# Mutations in a minibinder modelled against the aldolase FrzH

The surface of the aldolase FrzH covered by the binder comprised one face of a helix, an adjacent β-strand and the loop leading into that strand. It offered aromatic and aliphatic side chains, exposed backbone and scattered charges of both signs. The binder was a 64-residue miniprotein containing a helix and three strands. All structures and effects on binding described here were computed, not measured, and may be mistaken.

Target sequence: MAKHITSSEYDAVIATAYCYVEAMEKGSSKRAKEGFHPDGGIYGYVDGEFKGGSISNLFDFLDQSPEGHKIKAHLDVIAMTPTTAIVKTEVEMNPPETDYTDFLGMVKIDGKWQIVSKIFHSYPR

Starting binder sequence: MERWLVLVRAKTDKGKLFGYVIVLPADYSLEELRKIALKEAEEYAKREGLKIVEAKFSFKKISH

The two are predicted to dock like this:
Amino acid sequence: MAKHITSSEYDAVIATAYCYVEAMEKGSSKRAKEGFHPDGGIYGYVDGEFKGGSISNLFDFLDQSPEGHKIKAHLDVIAMTPTTAIVKTEVEMNPPETDYTDFLGMVKIDGKWQIVSKIFHSYPR
Amino acid sequence: MERWLVLVRAKTDKGKLFGYVIVLPADYSLEELRKIALKEAEEYAKREGLKIVEAKFSFKKISH
Repeated sequence: MAKHITSSEYDAVIATAYCYVEAMEKGSSKRAKEGFHPDGGIYGYVDGEFKGGSISNLFDFLDQSPEGHKIKAHLDVIAMTPTTAIVKTEVEMNPPETDYTDFLGMVKIDGKWQIVSKIFHSYPR
Repeated sequence: MERWLVLVRAKTDKGKLFGYVIVLPADYSLEELRKIALKEAEEYAKREGLKIVEAKFSFKKISH
């Protein structure tokens, strides 16, 4: 028997990733906190230096970021089960002139999809 | 100043679903927003070897 994932579950996963994109556009952690699990982690390189730790590091970064970014983003659900998902997010921003590729790990907890990990790479232009 | 944050949720001919997000000027009508966002989502899908067979739109006016 095939393991079914409904279109509404895909929609919910995309909506959760969208909270992150909205937060990046706004320069505020408020929407990000609606999508991220508070015990989540973030890992990636910034200016050639590895950074890793609590998702609160992302929230602090967002709260210090300017707003008004031009954004284009693709939110690709590359894997799903009934309780887990991996979303590849490709974000083009200006300003700053930087692209990001993120792999967002998600779990459905008490009926709500939440991002528990962000693994990223930045591409300065 | 005000702008539109547009989300396209696309269903494709191979069963894959994706989202596309774009920021567009505030003086566009909802019909113009739909056309532009869909066209860009279709260009992305084409590069991925996919064809959009259904699209849903969310519009949020944002200010800075």

In the starting model, the binder's second strand paired with the target strand through backbone hydrogen bonds, linking binder G19, V21 and V23 to target L75, A73 and I71, respectively. The first and third strands faced the target helix, while the binder's helix reached side chains on the target strand. A script chose the mutations. Each variant was built from, and compared with, the best design up to that point, termed the working design.

## R47E

Binder R47, in the helix, only grazed target H74. In this model, R47E appeared to leave the binder better at binding the target, and the variant became the working design.

The glutamate made no persistent contact with the target, and binder L17 lost its packing against target S7. The contacts therefore did not explain the gain, although an effect of the charge reversal on longer-range electrostatics was possible.

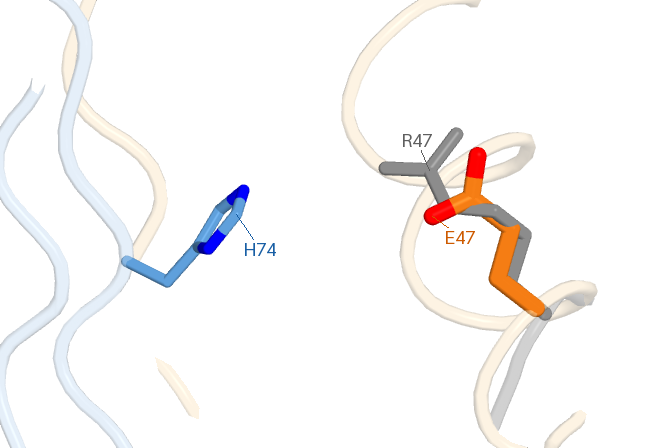
Binder mutation R47E near target H74, with the old side chain in gray, the new one in orange and target residues in blue. Throughout, dashed lines are the polar contacts of just the one model drawn; the description keeps to bonds found in a majority of the models.

## K11Y/K60R

Binder K11, in the first strand, lightly brushed target S7, while K60, in the third, formed a salt bridge with target E22 and lay near the like-charged target R31. When K11Y/K60R was introduced, the complex was predicted to be weaker, and the pair was discarded.

Binder Y11 hydrogen-bonded to target D11, and R60 kept both the salt bridge and the unfavorable neighbor. Elsewhere, binder L5 gained packing on target E22, but binder R9 lost it on target I14. The new hydrogen bond evidently did not offset the costs, which could not be assigned to either mutation alone.

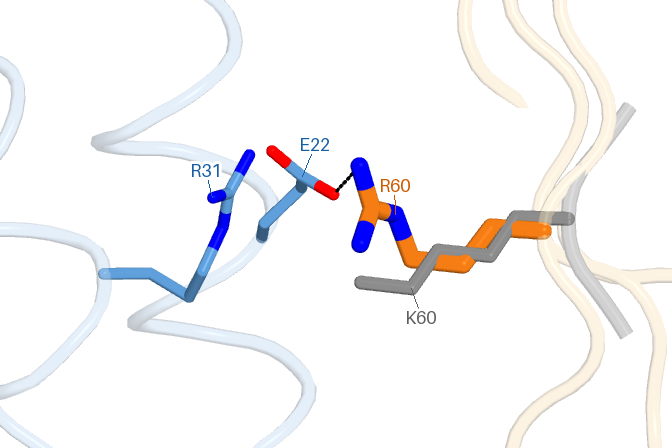
Binder mutation K60R with target E22 and R31.

## L5R

Binder L5, in the first strand, packed against Y18 of the target helix. The L5R mutation severely compromised predicted affinity and was not kept.

No reliable bound arrangement emerged, so new contacts could not be assigned. A compact hydrocarbon side chain probably suited the tyrosine ring better than a long, charged one, despite the acidic target residues nearby.

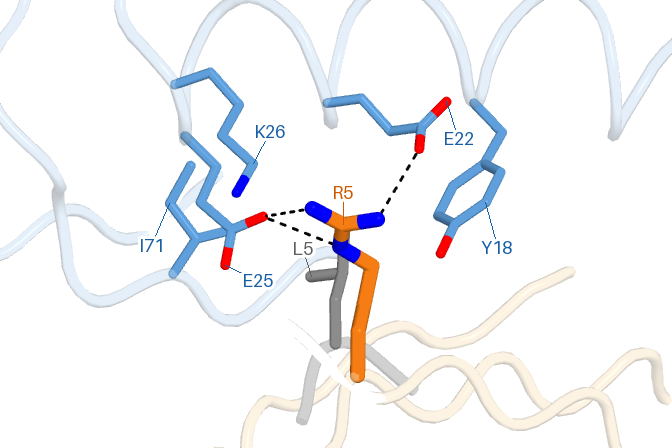
Binder mutation L5R with target Y18, E22, E25, K26 and I71.

## K11L/F18R

Binder K11 had only marginal contact with target S7, and F18, in the second strand, rested against target D76. Variant K11L/F18R behaved in the prediction as a greatly compromised binder and was dropped.

Its position on the target was uncertain. An arginine near an aspartate might have formed a salt bridge, but it also replaced an aromatic ring that may have supported the pairing strand. The contribution of K11L could not be separated.

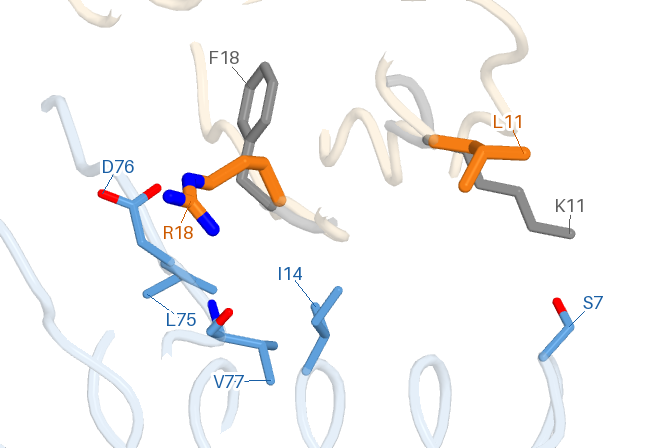
Binder mutations K11L/F18R, superimposed on the working design's pose, with target S7, I14, L75, D76 and V77.

## I22T

Binder I22, in the second strand, packed against target K72. The computed result for I22T was that it made the binder bind the target worse, so isoleucine was retained.

Threonine made only glancing contact with target I71 and K72. Binder L5 and K60 gained packing on target E22, but binder Y44 no longer packed on target D76, and binder H64 lost its hydrogen bond to target E25. Although also β-branched, threonine is smaller and more polar, and it probably covered the lysine's hydrocarbon stem less well.

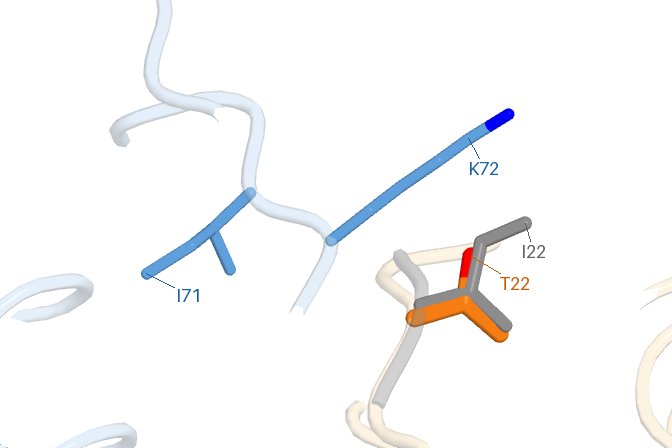
Binder mutation I22T with target I71 and K72.

## Y20E

Binder Y20, in the second strand, lay against target H74. Compared with the working design, Y20E produced roughly equivalent predicted binding, and it was not adopted.

The glutamate hydrogen-bonded to target H74, and binder L5 gained packing on target E22. However, the backbone hydrogen bond from binder V23 to target I71 disappeared, as did packing of binder H64 on target E67. Histidine can accept either aromatic or polar partners, and the gains and losses seemed to cancel.

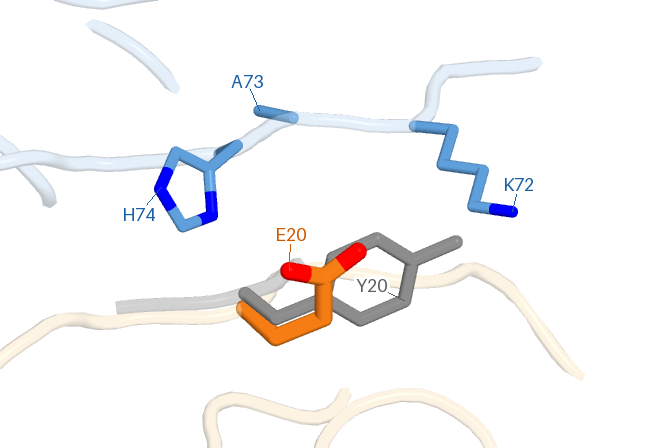
Binder mutation Y20E with target K72, A73 and H74.

## F18V/E40K

Binder F18 packed on target D76, and E40, in the helix, formed a salt bridge with target K72. In this model, F18V/E40K appeared to leave the binder far worse at binding the target, and neither mutation was carried forward.

The variant could not be placed dependably on the target. Valine removed much of the packing surface at position 18, while lysine would have set a positive charge opposite target K72. Either change, or both, could have been responsible.

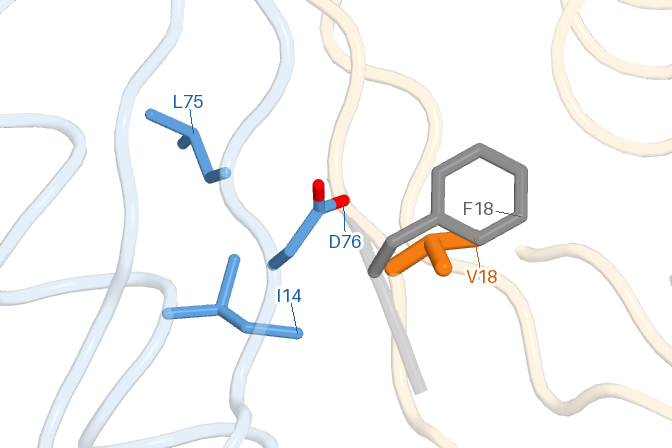
Binder mutation F18V, superimposed on the working design's pose, with target I14, L75 and D76.

## E40L

Binder E40, the salt-bridge partner of target K72, was next replaced alone. When E40L was introduced, the modelled complex was much weaker, and the glutamate was kept.

No well-defined binding geometry was obtained. Leucine is uncharged and favors helices, so the result suggested that losing the acid was costly even without charge repulsion. This was also consistent with F18V/E40K.

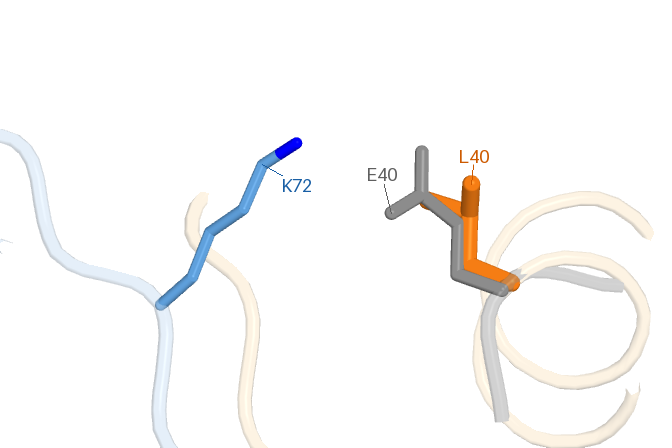
Binder mutation E40L, superimposed on the working design's pose, with target K72.

## Y44N

Binder Y44, one helical turn beyond E40, packed on target H74 and D76 and hydrogen-bonded to the latter. The Y44N mutation sharply reduced predicted affinity and was rejected.

The prediction did not settle on a trustworthy complex. Asparagine can form hydrogen bonds, but it probably lacked the length and broad ring surface needed to engage both target residues from the helix.

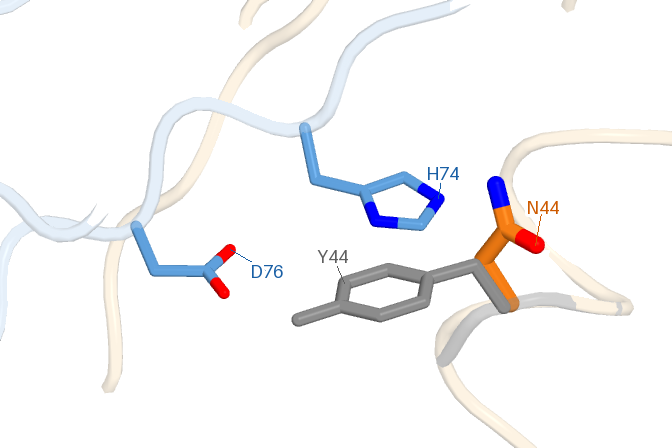
Binder mutation Y44N, superimposed on the working design's pose, with target H74 and D76.

## Y20E/Y44N

Binder Y20 and Y44 both packed on target H74, with Y44 also packing on and hydrogen-bonding to target D76. Variant Y20E/Y44N behaved as a compromised binder in the calculation, leaving the working design unchanged.

The loss was milder than with Y44N alone, and a bound structure was obtained. Binder E20 and N44 both packed on target H74, to which E20 also hydrogen-bonded, but N44 did not reach target D76. Binder K16 formed a salt bridge with that aspartate, and binder F18 and L5 gained packing on target H74 and E22, respectively. Y20E thus seemed to compensate partly for the missing Y44 ring.

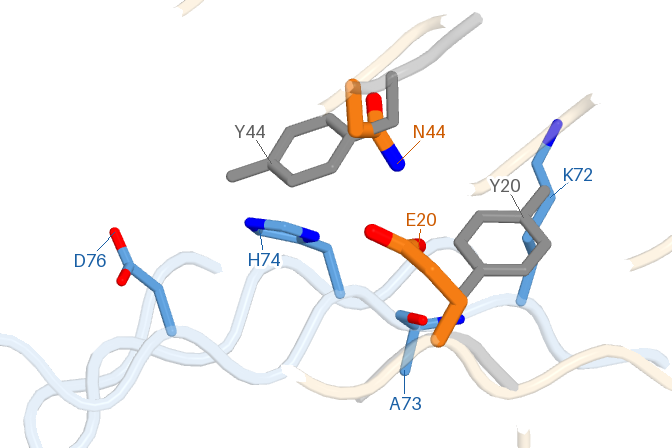
Binder mutations Y20E/Y44N with target K72, A73, H74 and D76.

## R3Y

Binder R3, in the first strand, formed a salt bridge with target E25, packed on target loop residue G68 and hydrogen-bonded to its backbone. The prediction for R3Y was that it made the binder bind the target better, and it joined R47E in the working design.

The tyrosine had no lasting target contact, and binder H64 lost its packing on target E67, so the contacts offered no explanation. Tyrosine's preference for β-strands may have helped, and the arginine's exposed polar interactions may have been worth little in competition with water.

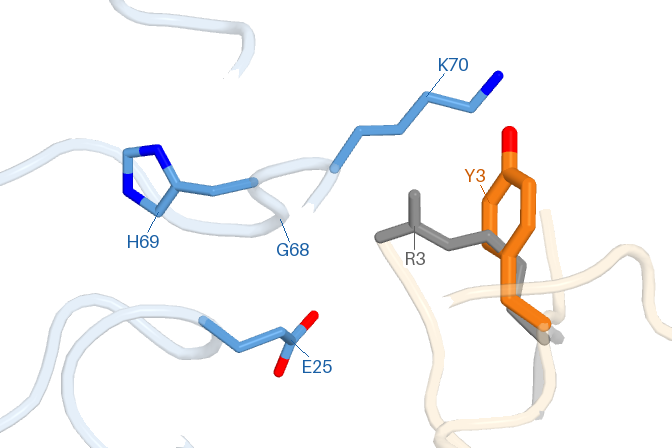
Binder mutation R3Y with target E25, G68, H69 and K70.

## L5I/L17H

Binder L5 packed on target Y18, and L17, in the second strand, on target Y10. Compared with the working design, L5I/L17H produced far tighter predicted binding, and both mutations were carried forward.

Binder I5 packed on target E25 as well as Y18. Binder H17 stayed against target Y10 and added a backbone hydrogen bond with target V77, extending the strand pairing. Binder R9 also packed on target D11 and hydrogen-bonded to its backbone, while binder Y44 gained a hydrogen bond to target H74. The binder appeared to seat more closely overall, but neither mutation could be credited individually.

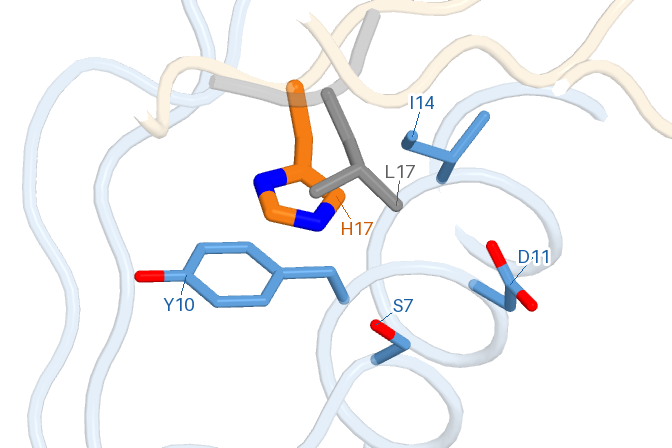
Binder mutation L17H with target S7, Y10, D11 and I14.

## I5R

Binder I5 lay against target Y18 and E25. In this model, I5R appeared to leave the binder worse at binding the target, and isoleucine remained.

The arginine hydrogen-bonded to target Y18, packed on target Y18 and E22, and formed salt bridges with target E22 and E25. It also approached the like-charged target K26, and binder K60 lost its own salt bridge to target E22. The new ion pairs may therefore have partly displaced an existing one while adding repulsion and a cost for shedding water. As with L5R, the aliphatic residue was favored.

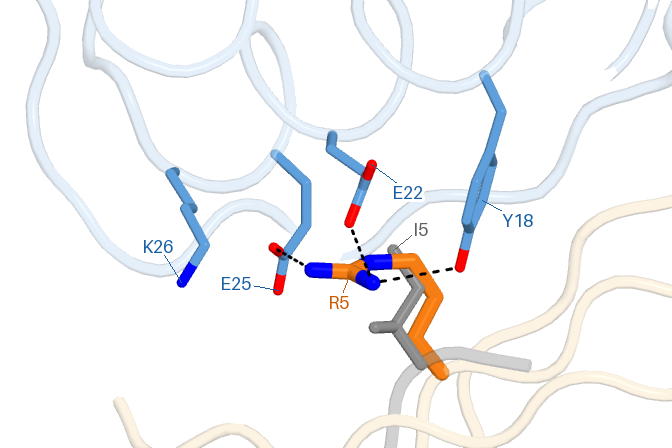
Binder mutation I5R with target Y18, E22, E25 and K26.

## E48R

Binder E48, in the helix, made no sustained contact with the target. When E48R was introduced, the predicted strength of the complex was essentially no different, and the mutation was not adopted.

The arginine likewise stayed clear of the target, which probably explained why the charge reversal was tolerated.

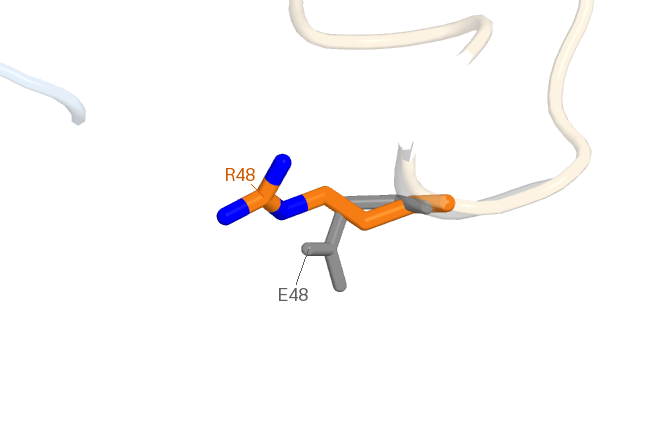
Binder mutation E48R, with no target residue close enough to be drawn.

## L7Y

Binder L7, in the first strand, packed alongside I5 on target Y18. The L7Y mutation greatly compromised computed affinity and was discarded.

The new tyrosine packed on target Y18 and hydrogen-bonded to target E22. Target Y18 also gained a hydrogen bond to the backbone of binder V8 and packing from binder R9. However, it lost contact with binder I5, and binder R9 lost its hydrogen bond to the backbone of target D11. The larger ring probably forced a poorer fit against the target helix.

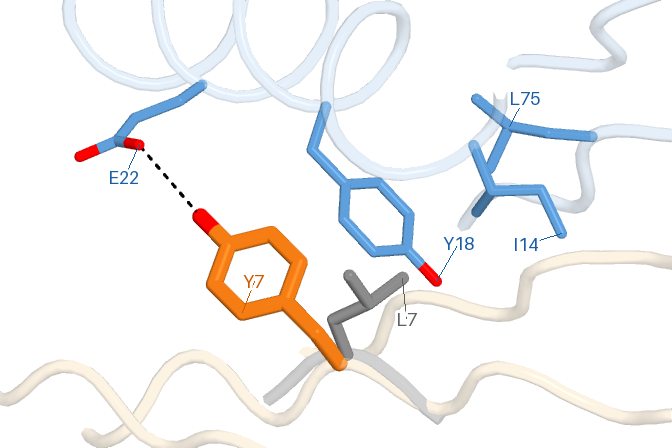
Binder mutation L7Y with target I14, Y18, E22 and L75.

## G19V

Binder G19, in the second strand, paired through its backbone with target L75. Variant G19V behaved as a severely compromised binder in the model and was not retained.

No credible placement on the target was found. Valine generally suits strands, but its branched side chain probably crowded target I14 and L75, obstructing the close approach that glycine allowed.

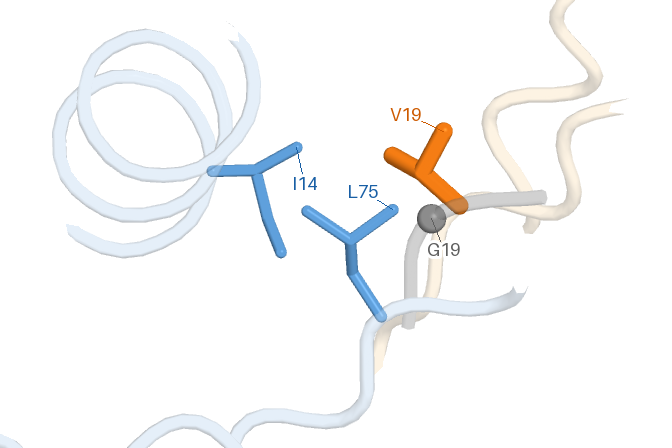
Binder mutation G19V, superimposed on the working design's pose, with target I14 and L75.

## The resulting design and the target's preferences

The best design combined R3Y/L5I/L17H/R47E. It was predicted to bind far better than the starting design, and its interface was modelled with confidence.

Final binder sequence: MEYWIVLVRAKTDKGKHFGYVIVLPADYSLEELRKIALKEAEEYAKEEGLKIVEAKFSFKKISH

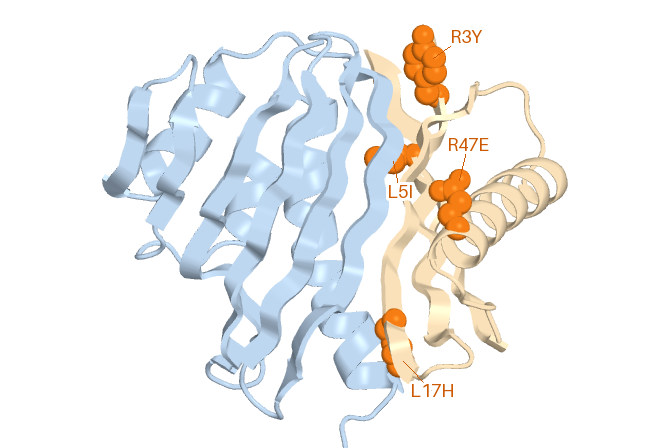
The final complex, with the target in pale blue, the binder in pale orange and side chains that differ from the start as orange spheres.

The predictions favored an interface built on backbone pairing of binder positions 17, 19, 21 and 23 with target V77, L75, A73 and I71. Glycine was preferred at binder position 19, and aliphatic residues at 5 and 7 against target Y18, which binder V21 also contacted. Histidine at 17, against target Y10, was favored in combination with isoleucine at 5. Along the target strand, the models favored an acid at binder position 40 and a sizeable hydrophobic residue at 22 for target K72, and tyrosine at 44 for target H74 and D76. Binder F18 seemed worth keeping, although it was never mutated alone.

Binder positions 20 and 48 tolerated the substitutions tried, and tyrosine at 3 and glutamate at 47 were favored without steady target contacts. The predictions argued against arginine at 5, added bulk at 7 or 19, smaller polar residues at 22 or 44, and loss of the acid at 40. Extra hydrogen bonds or salt bridges did not by themselves improve predicted binding when established contacts were lost.